The starting design is an 86-residue minibinder whose three helices lie against a largely helical target, an MftR C-terminal domain-containing protein from Actinomycetes.

Target sequence: MSARHLEKQTVWRLTLTQALAERTTPPRPTTVGLAVKAAAALNCLNIAVDHWTESDGRLDLDDLLDEAFAALGPR

Starting design: SEEEEERLLASLFSAFLRAFARFKSKVAEEEEEEEEEEEEEEVEEALEELMEAFVDFLLLLLASGGYSSSIPPEVARALRRIFPVL

Backbone model:
Amino acid sequence: MSARHLEKQTVWRLTLTQALAERTTPPRPTTVGLAVKAAAALNCLNIAVDHWTESDGRLDLDDLLDEAFAALGPR
Amino acid sequence: SEEEEERLLASLFSAFLRAFARFKSKVAEEEEEEEEEEEEEEVEEALEELMEAFVDFLLLLLASGGYSSSIPPEVARALRRIFPVL
């Protein structure tokens, strides 16, 4: 993974964190907890892609993404 | 209007699915070339497009309050677990 990709991951996480902060009731400044939630959403896709790539595309990427989201916990 | 938001959400989700398909195709095509740097760049670019489409979709979903019939129910439930304000 290039340094450019790592920088983009940081920007994406911060953007999602800010959007979450604006959506709380009442809207709040960003927090570590919101940053963790933003990172978790991004990592669902990142990790699904990693596992799919390690399988040489044998696994189903849609199923891997669904599995990643499910692992974040039942509600 | 809510109809315009739903149309935009469906459009962004469709763009995410197209980026998904493009990324899968690029990985399959480029694994067979011996000179891999240019092909790896195309795979990385397709991955960036996929991630950007995903983020764009999530941002609009958060702004619109999380209602769309175009989203798979499993994805919607998972997003509500992470983002309970949806």
């Amino acid at each position: 993974m290039s340094a450019r990709h790592l920088e983009k991951q940081t920007v994406w996480r911060l953007t999602l964190t800010q959007a979450l902060a604006e959506r709380t009731t009442p809207p709040r400044p960003t927090t570590v907890g919101l940053a963790v939630k933003a990172a978790a959403a991004l990592n669902c896709l990142n990790i699904a892609v990693d596992h799919w790539t390690e399988s040489d595309g044998r696994l189903d990427l849609d199923d891997l993404l669904d599995e990643a989201f499910a692992a974040l916990g039942p509600r | 209007s809510e109809e315009e938001e739903e149309r935009l959400l469906a459009s962004l989700f469709s763009a995410f699915l197209r980026a998904f398909a493009r990324f899968k195709s690029k990985v399959a095509e480029e694994e067979e070339e011996e000179e891999e740097e240019e092909e790896e760049e195309e795979v990385e670019e397709a991955l960036e497009e996929l991630m950007e489409a995903f983020v764009d979709f999530l941002l609009l979903l958060l702004a619109s309050g999380g209602y769309s019939s175009s989203i798979p129910p499993e994805v919607a439930r998972a997003l509500r677990r992470i983002f309970p304000v949806l």

The structures and changes in binding described here are all computed, and none has been measured.

The binder's first helix covers the target's Val49, Trp52 and Leu61. The second runs along a nonpolar stretch that includes the target's Trp12, Leu16, Leu20 and Leu45, with binder Glu48 and Glu52 forming salt bridges to target Lys8. The third helix and the tail meet the target around Ala41, Phe69 and Leu72. At each step, a variant is made from the working design, the best so far, and compared with it.

The first step, F54Y, is expected to enhance affinity. Binder Phe54, in the second helix, rests against target Leu45 and Phe69. Tyrosine keeps those contacts, reaches target Ala41 and hydrogen-bonds to its backbone. The added hydroxyl probably helps because it finds a polar partner without sacrificing ring packing. This variant becomes the working design.

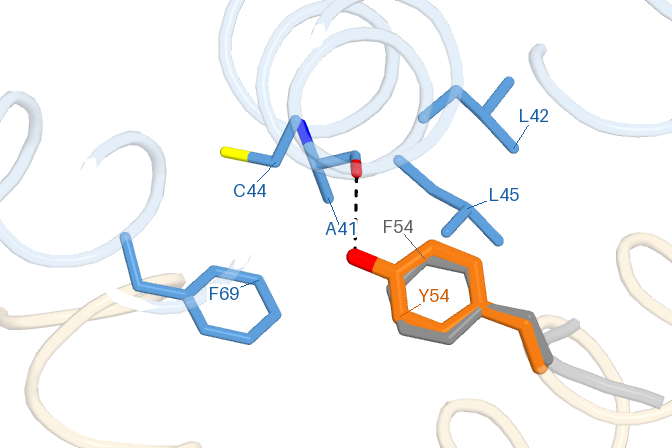
F54Y is shown near target Ala41, Leu45 and Phe69, with the old side chain gray, the new one orange and the target's residues blue. These views use one predicted model apiece and draw its polar contacts as dashes; the text goes by what most predictions agree on, which may be fewer bonds.

With L58A, predicted binding is weaker. Binder Leu58 lies against target Leu16, which alanine can scarcely reach. Shortening the side chain likely leaves a gap in the nonpolar interface, so leucine stays.

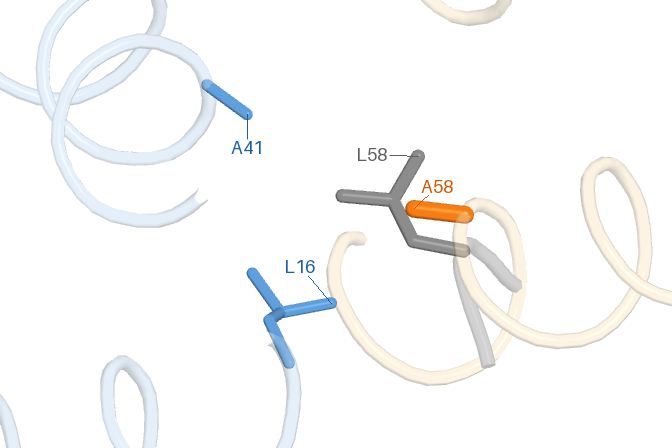
L58A is shown with target Leu16 and Ala41.

K24Q + Y54N + V55Q is predicted to destabilize the complex greatly, and the binder can no longer be placed with confidence. In the working design, binder Lys24 pairs with target Asp62, Tyr54 contacts the target's Ala41, Leu45 and Phe69, and Val55 meets its Trp12 and Leu16. Amides would give up both charge and nonpolar surface, although their separate effects are unknown. The variant is dropped.

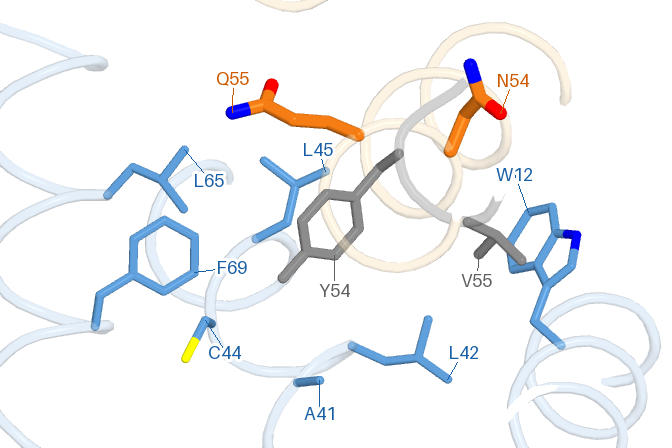
Y54N and V55Q are laid onto the earlier design's pose, near target Trp12, Ala41, Leu45 and Phe69.

L50H is computed to be highly unfavorable and is also set aside. Binder Leu50 normally touches target Leu45, but the histidine variant has no reliable bound arrangement. A rigid, polar ring may be a poor fit where an aliphatic side chain sat.

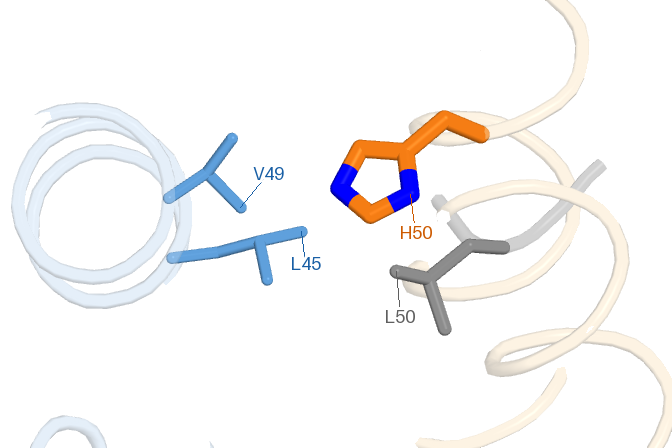
L50H is shown beside target Leu45 and Val49.

Predicted affinity increases with L62I + E74V + A78G. Binder Ile62 retains leucine's contacts with target Ala19 and Leu20, and a backbone hydrogen bond forms to target Arg23. In the third helix, Glu74 had no lasting contact, whereas Val74 meets target Asp66 and Ala70. Binder Gly78 only grazes target Phe69, a ring that gains binder Val75 as a neighbor and loses Ile82. Removing a negative charge near target Asp66 may help, but no substitution is tested alone. All three enter the working design.

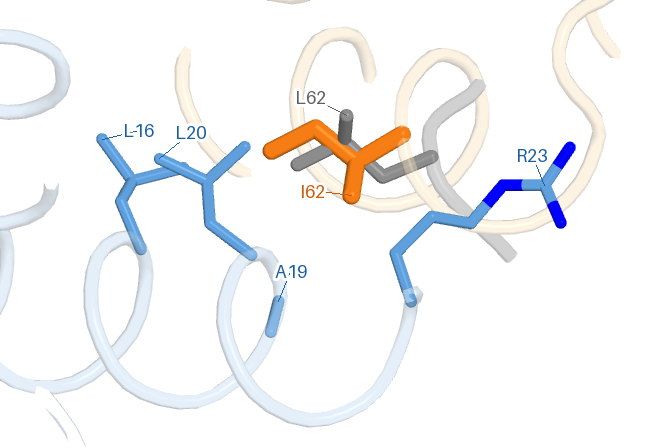
L62I is shown among target Leu16, Ala19, Leu20 and Arg23.

V27I + E48D + L79M is expected to reduce affinity. Binder Ile27 makes less contact with target Trp52 than valine did, and Met79 loses leucine's hold on target Phe69. The shorter Asp48 trades a salt bridge to target Arg4 for one to Lys8 and a hydrogen bond to His5. Lost packing may outweigh the new polar contacts, and none of these substitutions is kept.

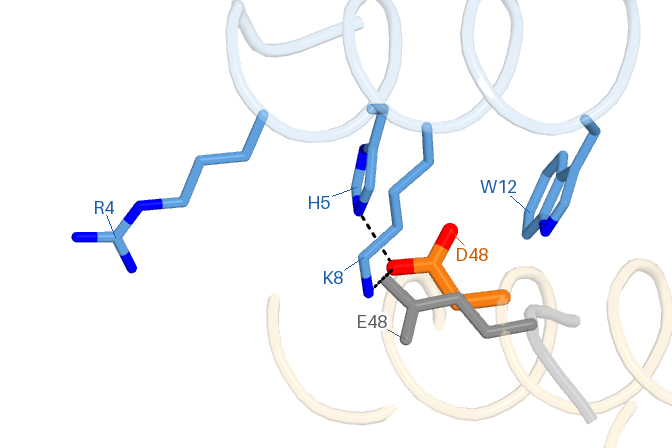
E48D is shown with target Arg4, His5, Lys8 and Trp12.

Predicted binding is weaker after L47V. In the working design, binder Leu47 leans on target His5, while valine only brushes it. Valine's shorter reach and lower helix propensity could both contribute. Leucine is retained.

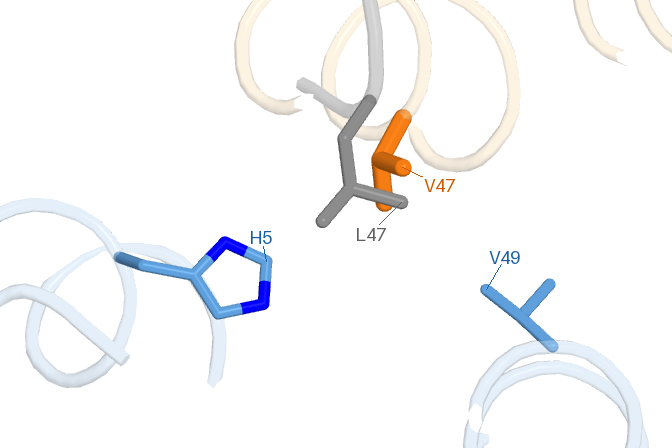
L47V is shown near target His5 and Val49.

F20L + R81H is predicted to stabilize the complex greatly. Binder Phe20 contacted target Leu61, and leucine in its place meets both Leu61 and Leu65, while binder Phe16 loses touch with target Leu65. The branched side chain may fit this aliphatic patch better. Binder His81 lies against target Gly73 and Pro74 just as arginine did, and binder Val74 now reaches target Phe69. These modest shifts do not fully explain so large a gain or show which substitution supplies it. Both are carried forward.

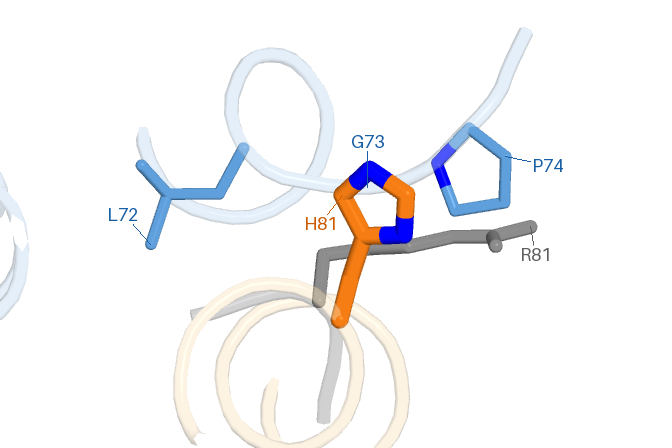
R81H is shown alongside target Leu72, Gly73 and Pro74.

V27A leaves predicted affinity essentially unchanged. Alanine at this first-helix position still contacts target Trp52, and binder Phe23 gains a contact with target Leu61. A small side chain seems sufficient here, but the working design keeps valine.

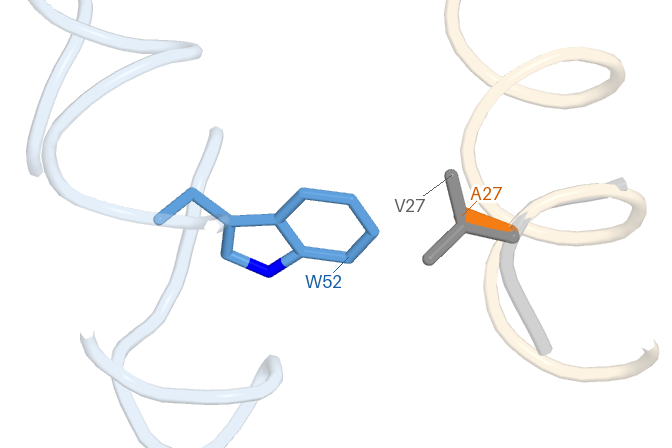
V27A is shown next to target Trp52.

Predicted affinity decreases sharply with L47S + E48Q + L50W, and the position of the binder becomes uncertain. The variant replaces the leucines that touch target His5 and Leu45 and neutralizes the glutamate that pairs with target Arg4 and Lys8. As with histidine earlier, a ring at binder position 50 may fit badly, though the other substitutions could also be responsible. The set is discarded.

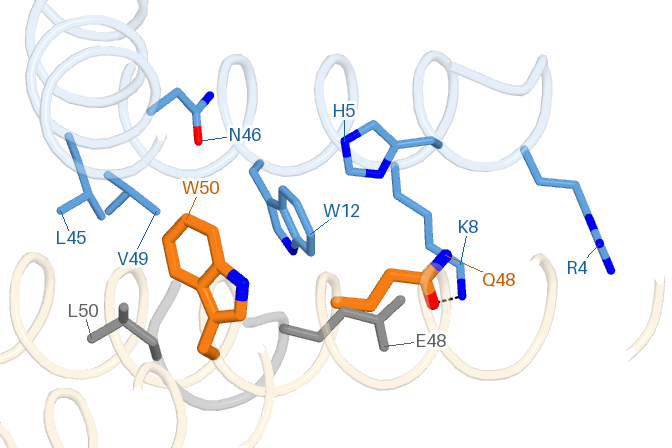
E48Q and L50W are shown with target Arg4, Lys8, Leu45 and Val49.

E52Q + I62M + F83E is expected to reduce affinity substantially. Binder Gln52 hydrogen-bonds to target Trp12 but lacks glutamate's salt bridge to target Lys8. Binder Met62 keeps contact with target Leu20 and trades Ala19 for Leu16 and Arg23. In the tail, Glu83 gives up phenylalanine's packing against target Leu20 and Ala41 and only skims Arg23. The lost ion pair and aromatic contact are both plausible causes, and the working design stands.

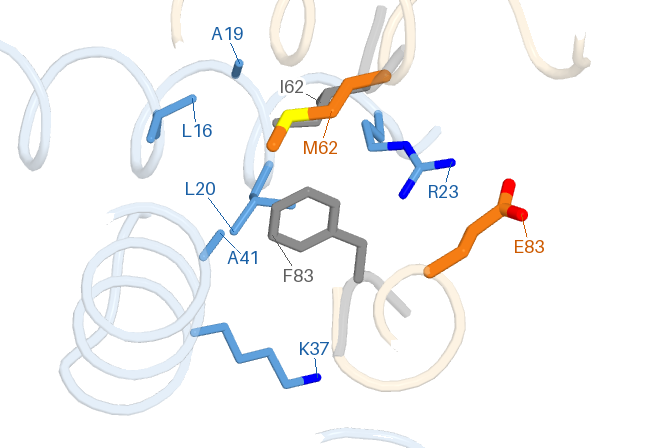
I62M and F83E are shown near target Leu16, Leu20, Arg23 and Ala41.

The combination F16M + H81Q + F83L is computed to be unfavorable. Binder Met16 does not maintain phenylalanine's contact with target Leu45, and Gln81 shifts from the target's Gly73 and Pro74 to its Leu72 and Gly73. Binder Leu83 loses target Ala41 and hardly reaches Leu20, suggesting that nonpolar character alone may not replace a ring there. This variant is not adopted.

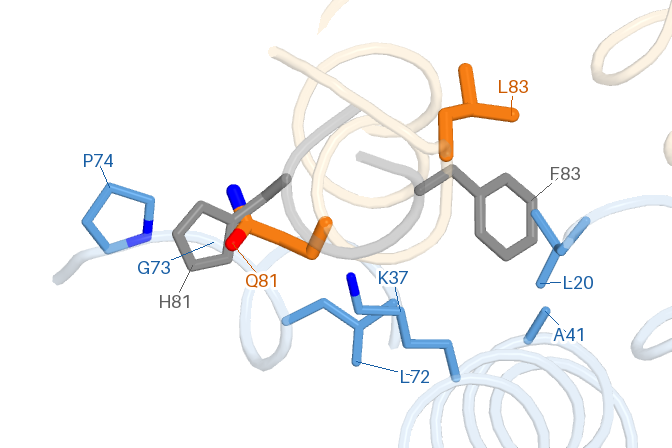
H81Q and F83L are shown with target Leu20, Ala41, Leu72, Gly73 and Pro74.

With V27A + I82V, predicted binding is about the same. Binder Ala27 again touches target Trp52, while Val82 keeps target Leu72 but loses isoleucine's contacts with Lys37 and Ala41. Since V27A alone was neutral, those contacts seem dispensable, or are offset as binder Ile62 settles against target Arg23. Neither substitution is taken up.

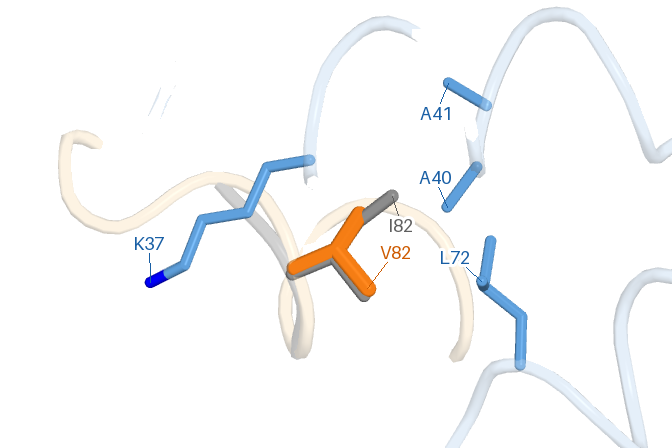
I82V is shown near target Lys37, Ala41 and Leu72.

A28L is computed to be roughly neutral. Binder Ala28 has no persistent partner on the target, whereas leucine reaches target Trp52. Other first-helix residues already cover that ring, so another contact may add little. Alanine remains.

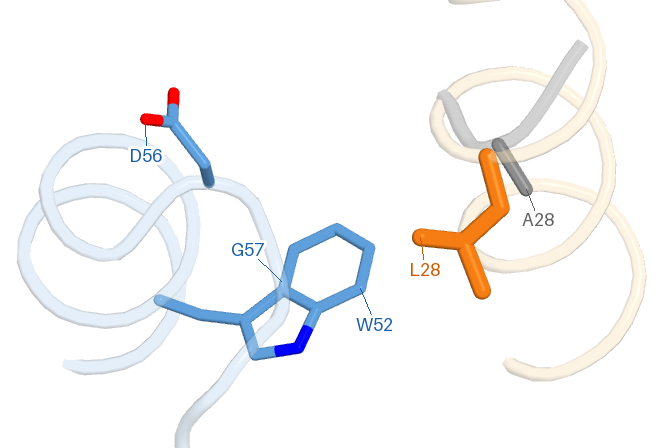
A28L is shown with target Trp52, Asp56 and Gly57.

M51P is predicted to destabilize the complex severely, leaving no dependable binding geometry. Binder Met51 spans target Trp12, Leu45 and Asn46 from within the second helix. Proline lacks both that reach and the backbone NH needed for helical hydrogen bonding, so it probably disturbs the helix as well as the interface. Methionine is kept.

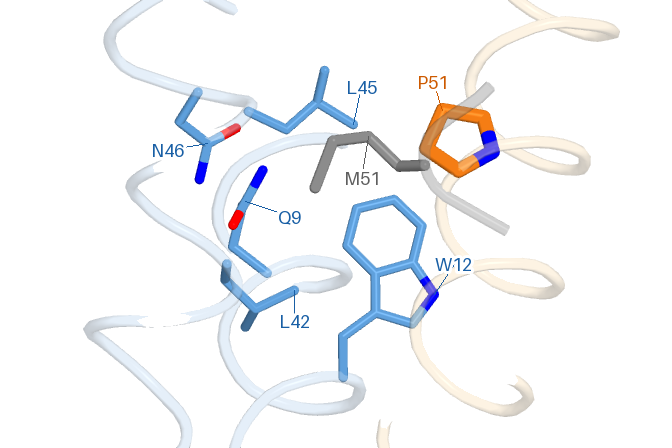
M51P is laid onto the earlier design's pose, near target Trp12, Leu45 and Asn46.

Predicted affinity hardly moves with F23Y. Either ring at this binder position lies against target Val49 and Trp52. Unlike the hydroxyl of binder Tyr54, this one makes no hydrogen bond to the target, which may explain the lack of benefit. Phenylalanine stays.

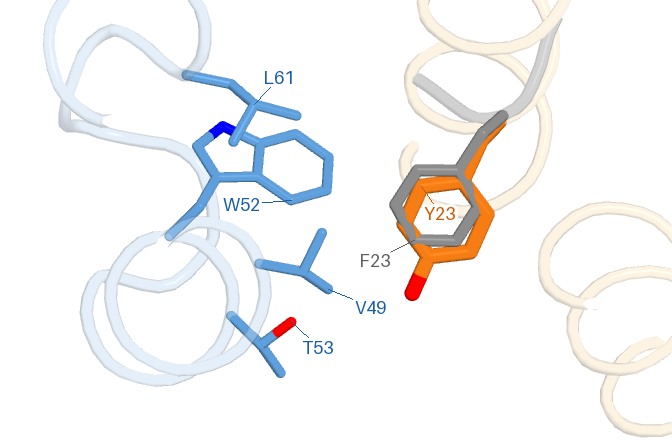
F23Y is shown with target Val49, Trp52, Thr53 and Leu61.

Predicted binding is much weaker with L20G + E52R + L79M. Glycine removes the binder side chain that met target Leu61 and Leu65. Binder Arg52 loses the salt bridge to target Lys8, brings a like charge to that region and makes only glancing contact with target Trp12. Binder Met79 preserves the contact with target Phe69 this time. Elsewhere, binder Lys24, Leu50 and Tyr54 part from target Asp62, Leu45 and Phe69, respectively. The glycine and the charge reversal are the likelier causes, and the variant is dropped.

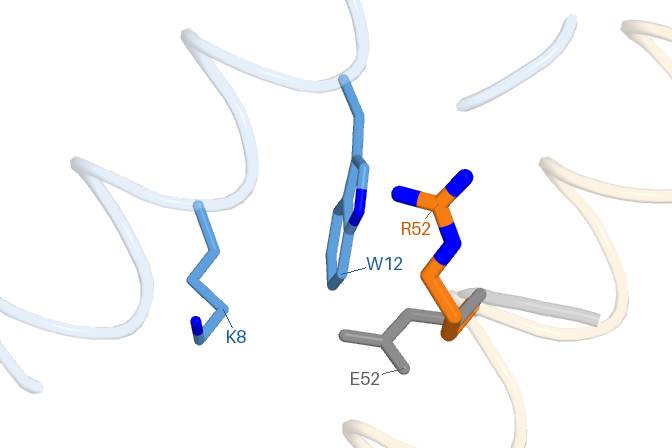
E52R is shown beside target Lys8 and Trp12.

L17R + A63K is expected to have little effect on affinity. Binder Leu17 had no regular target contact, and arginine there forms a salt bridge with target Asp62. Binder Lys63, like alanine, stays at the fringe near target Arg23. Binder Lys24 already pairs with that aspartate in the working design, so another partner may offer little. The pair is not retained.

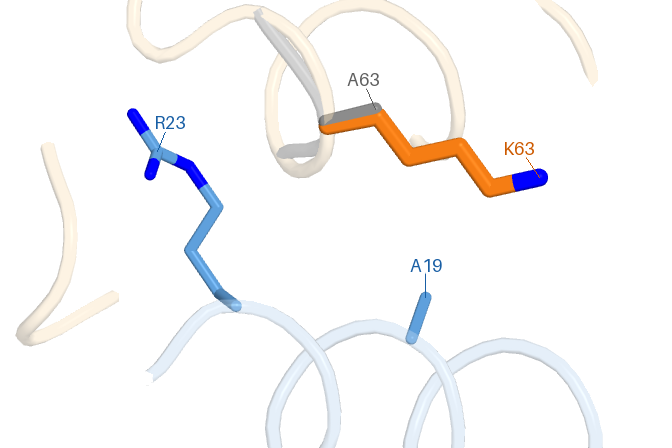
A63K is shown near target Ala19 and Arg23.

E52W + I62L + A63L is computed to be strongly unfavorable. Tryptophan at binder position 52 touches target Trp12 but cannot pair with target Lys8, and binder Glu48 loses its bridge to target Arg4. Binder Leu62 gives up target Ala19, while Leu63 gains a backbone hydrogen bond to target Arg23. Every replacement of binder Glu52 has accompanied a large predicted loss, which suggests that its charge matters, although it was never changed alone. The working design is unaltered.

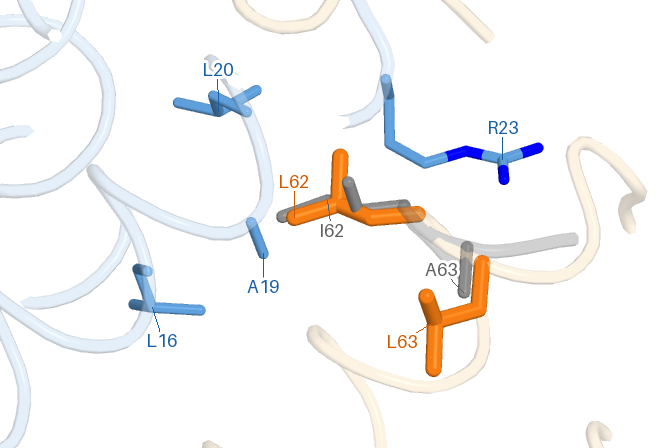
I62L and A63L are shown with target Leu16, Ala19, Leu20 and Arg23.

The best design overall therefore carries F20L + F54Y + L62I + E74V + A78G + R81H. Its interface is modelled with confidence, and its predicted binding is much stronger than that of the starting design.

Final design: SEEEEERLLASLFSAFLRALARFKSKVAEEEEEEEEEEEEEEVEEALEELMEAYVDFLLLLIASGGYSSSIPPVVARGLRHIFPVL

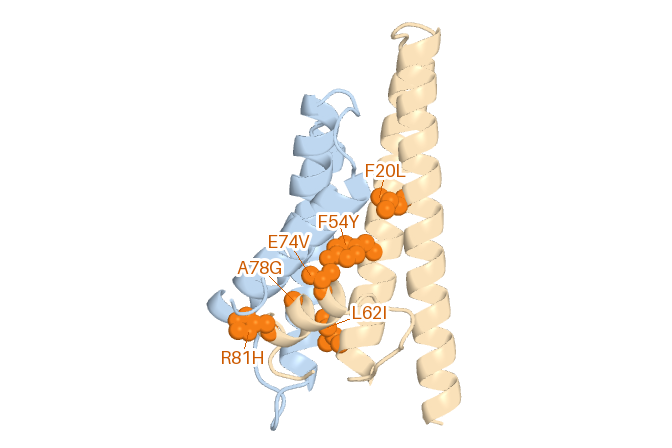
The whole final complex is shown with the target pale blue, the binder pale orange and the side chains that differ from the start as orange spheres.

For this target, the predictions favor an unbroken second helix with a well-fitted nonpolar face: binder Leu47 against target His5, Leu50 against Leu45, Met51 between Trp12 and Leu45, and Leu58 against Leu16. Tyrosine suits binder position 54, where it combines ring packing with a hydrogen bond to the backbone of target Ala41. Evidence from combined substitutions also supports glutamates at binder positions 48 and 52 facing target Arg4 and Lys8, leucine at 20 against target Leu61 and Leu65, and phenylalanine at 83 against target Leu20 and Ala41. Binder Ile62, Val74, Gly78 and His81 belong to favorable sets, though their individual contributions are unresolved.

Binder positions 23, 27, 28 and 82 tolerate the modest changes that were computed to be neutral, and an extra contact with target Trp52 or Asp62 brings no evident predicted gain. The predictions argue against shortening binder Leu47 or Leu58, placing a ring at position 50, putting proline in the second helix, and stripping away either the nonpolar face or the negative charge opposite target Lys8.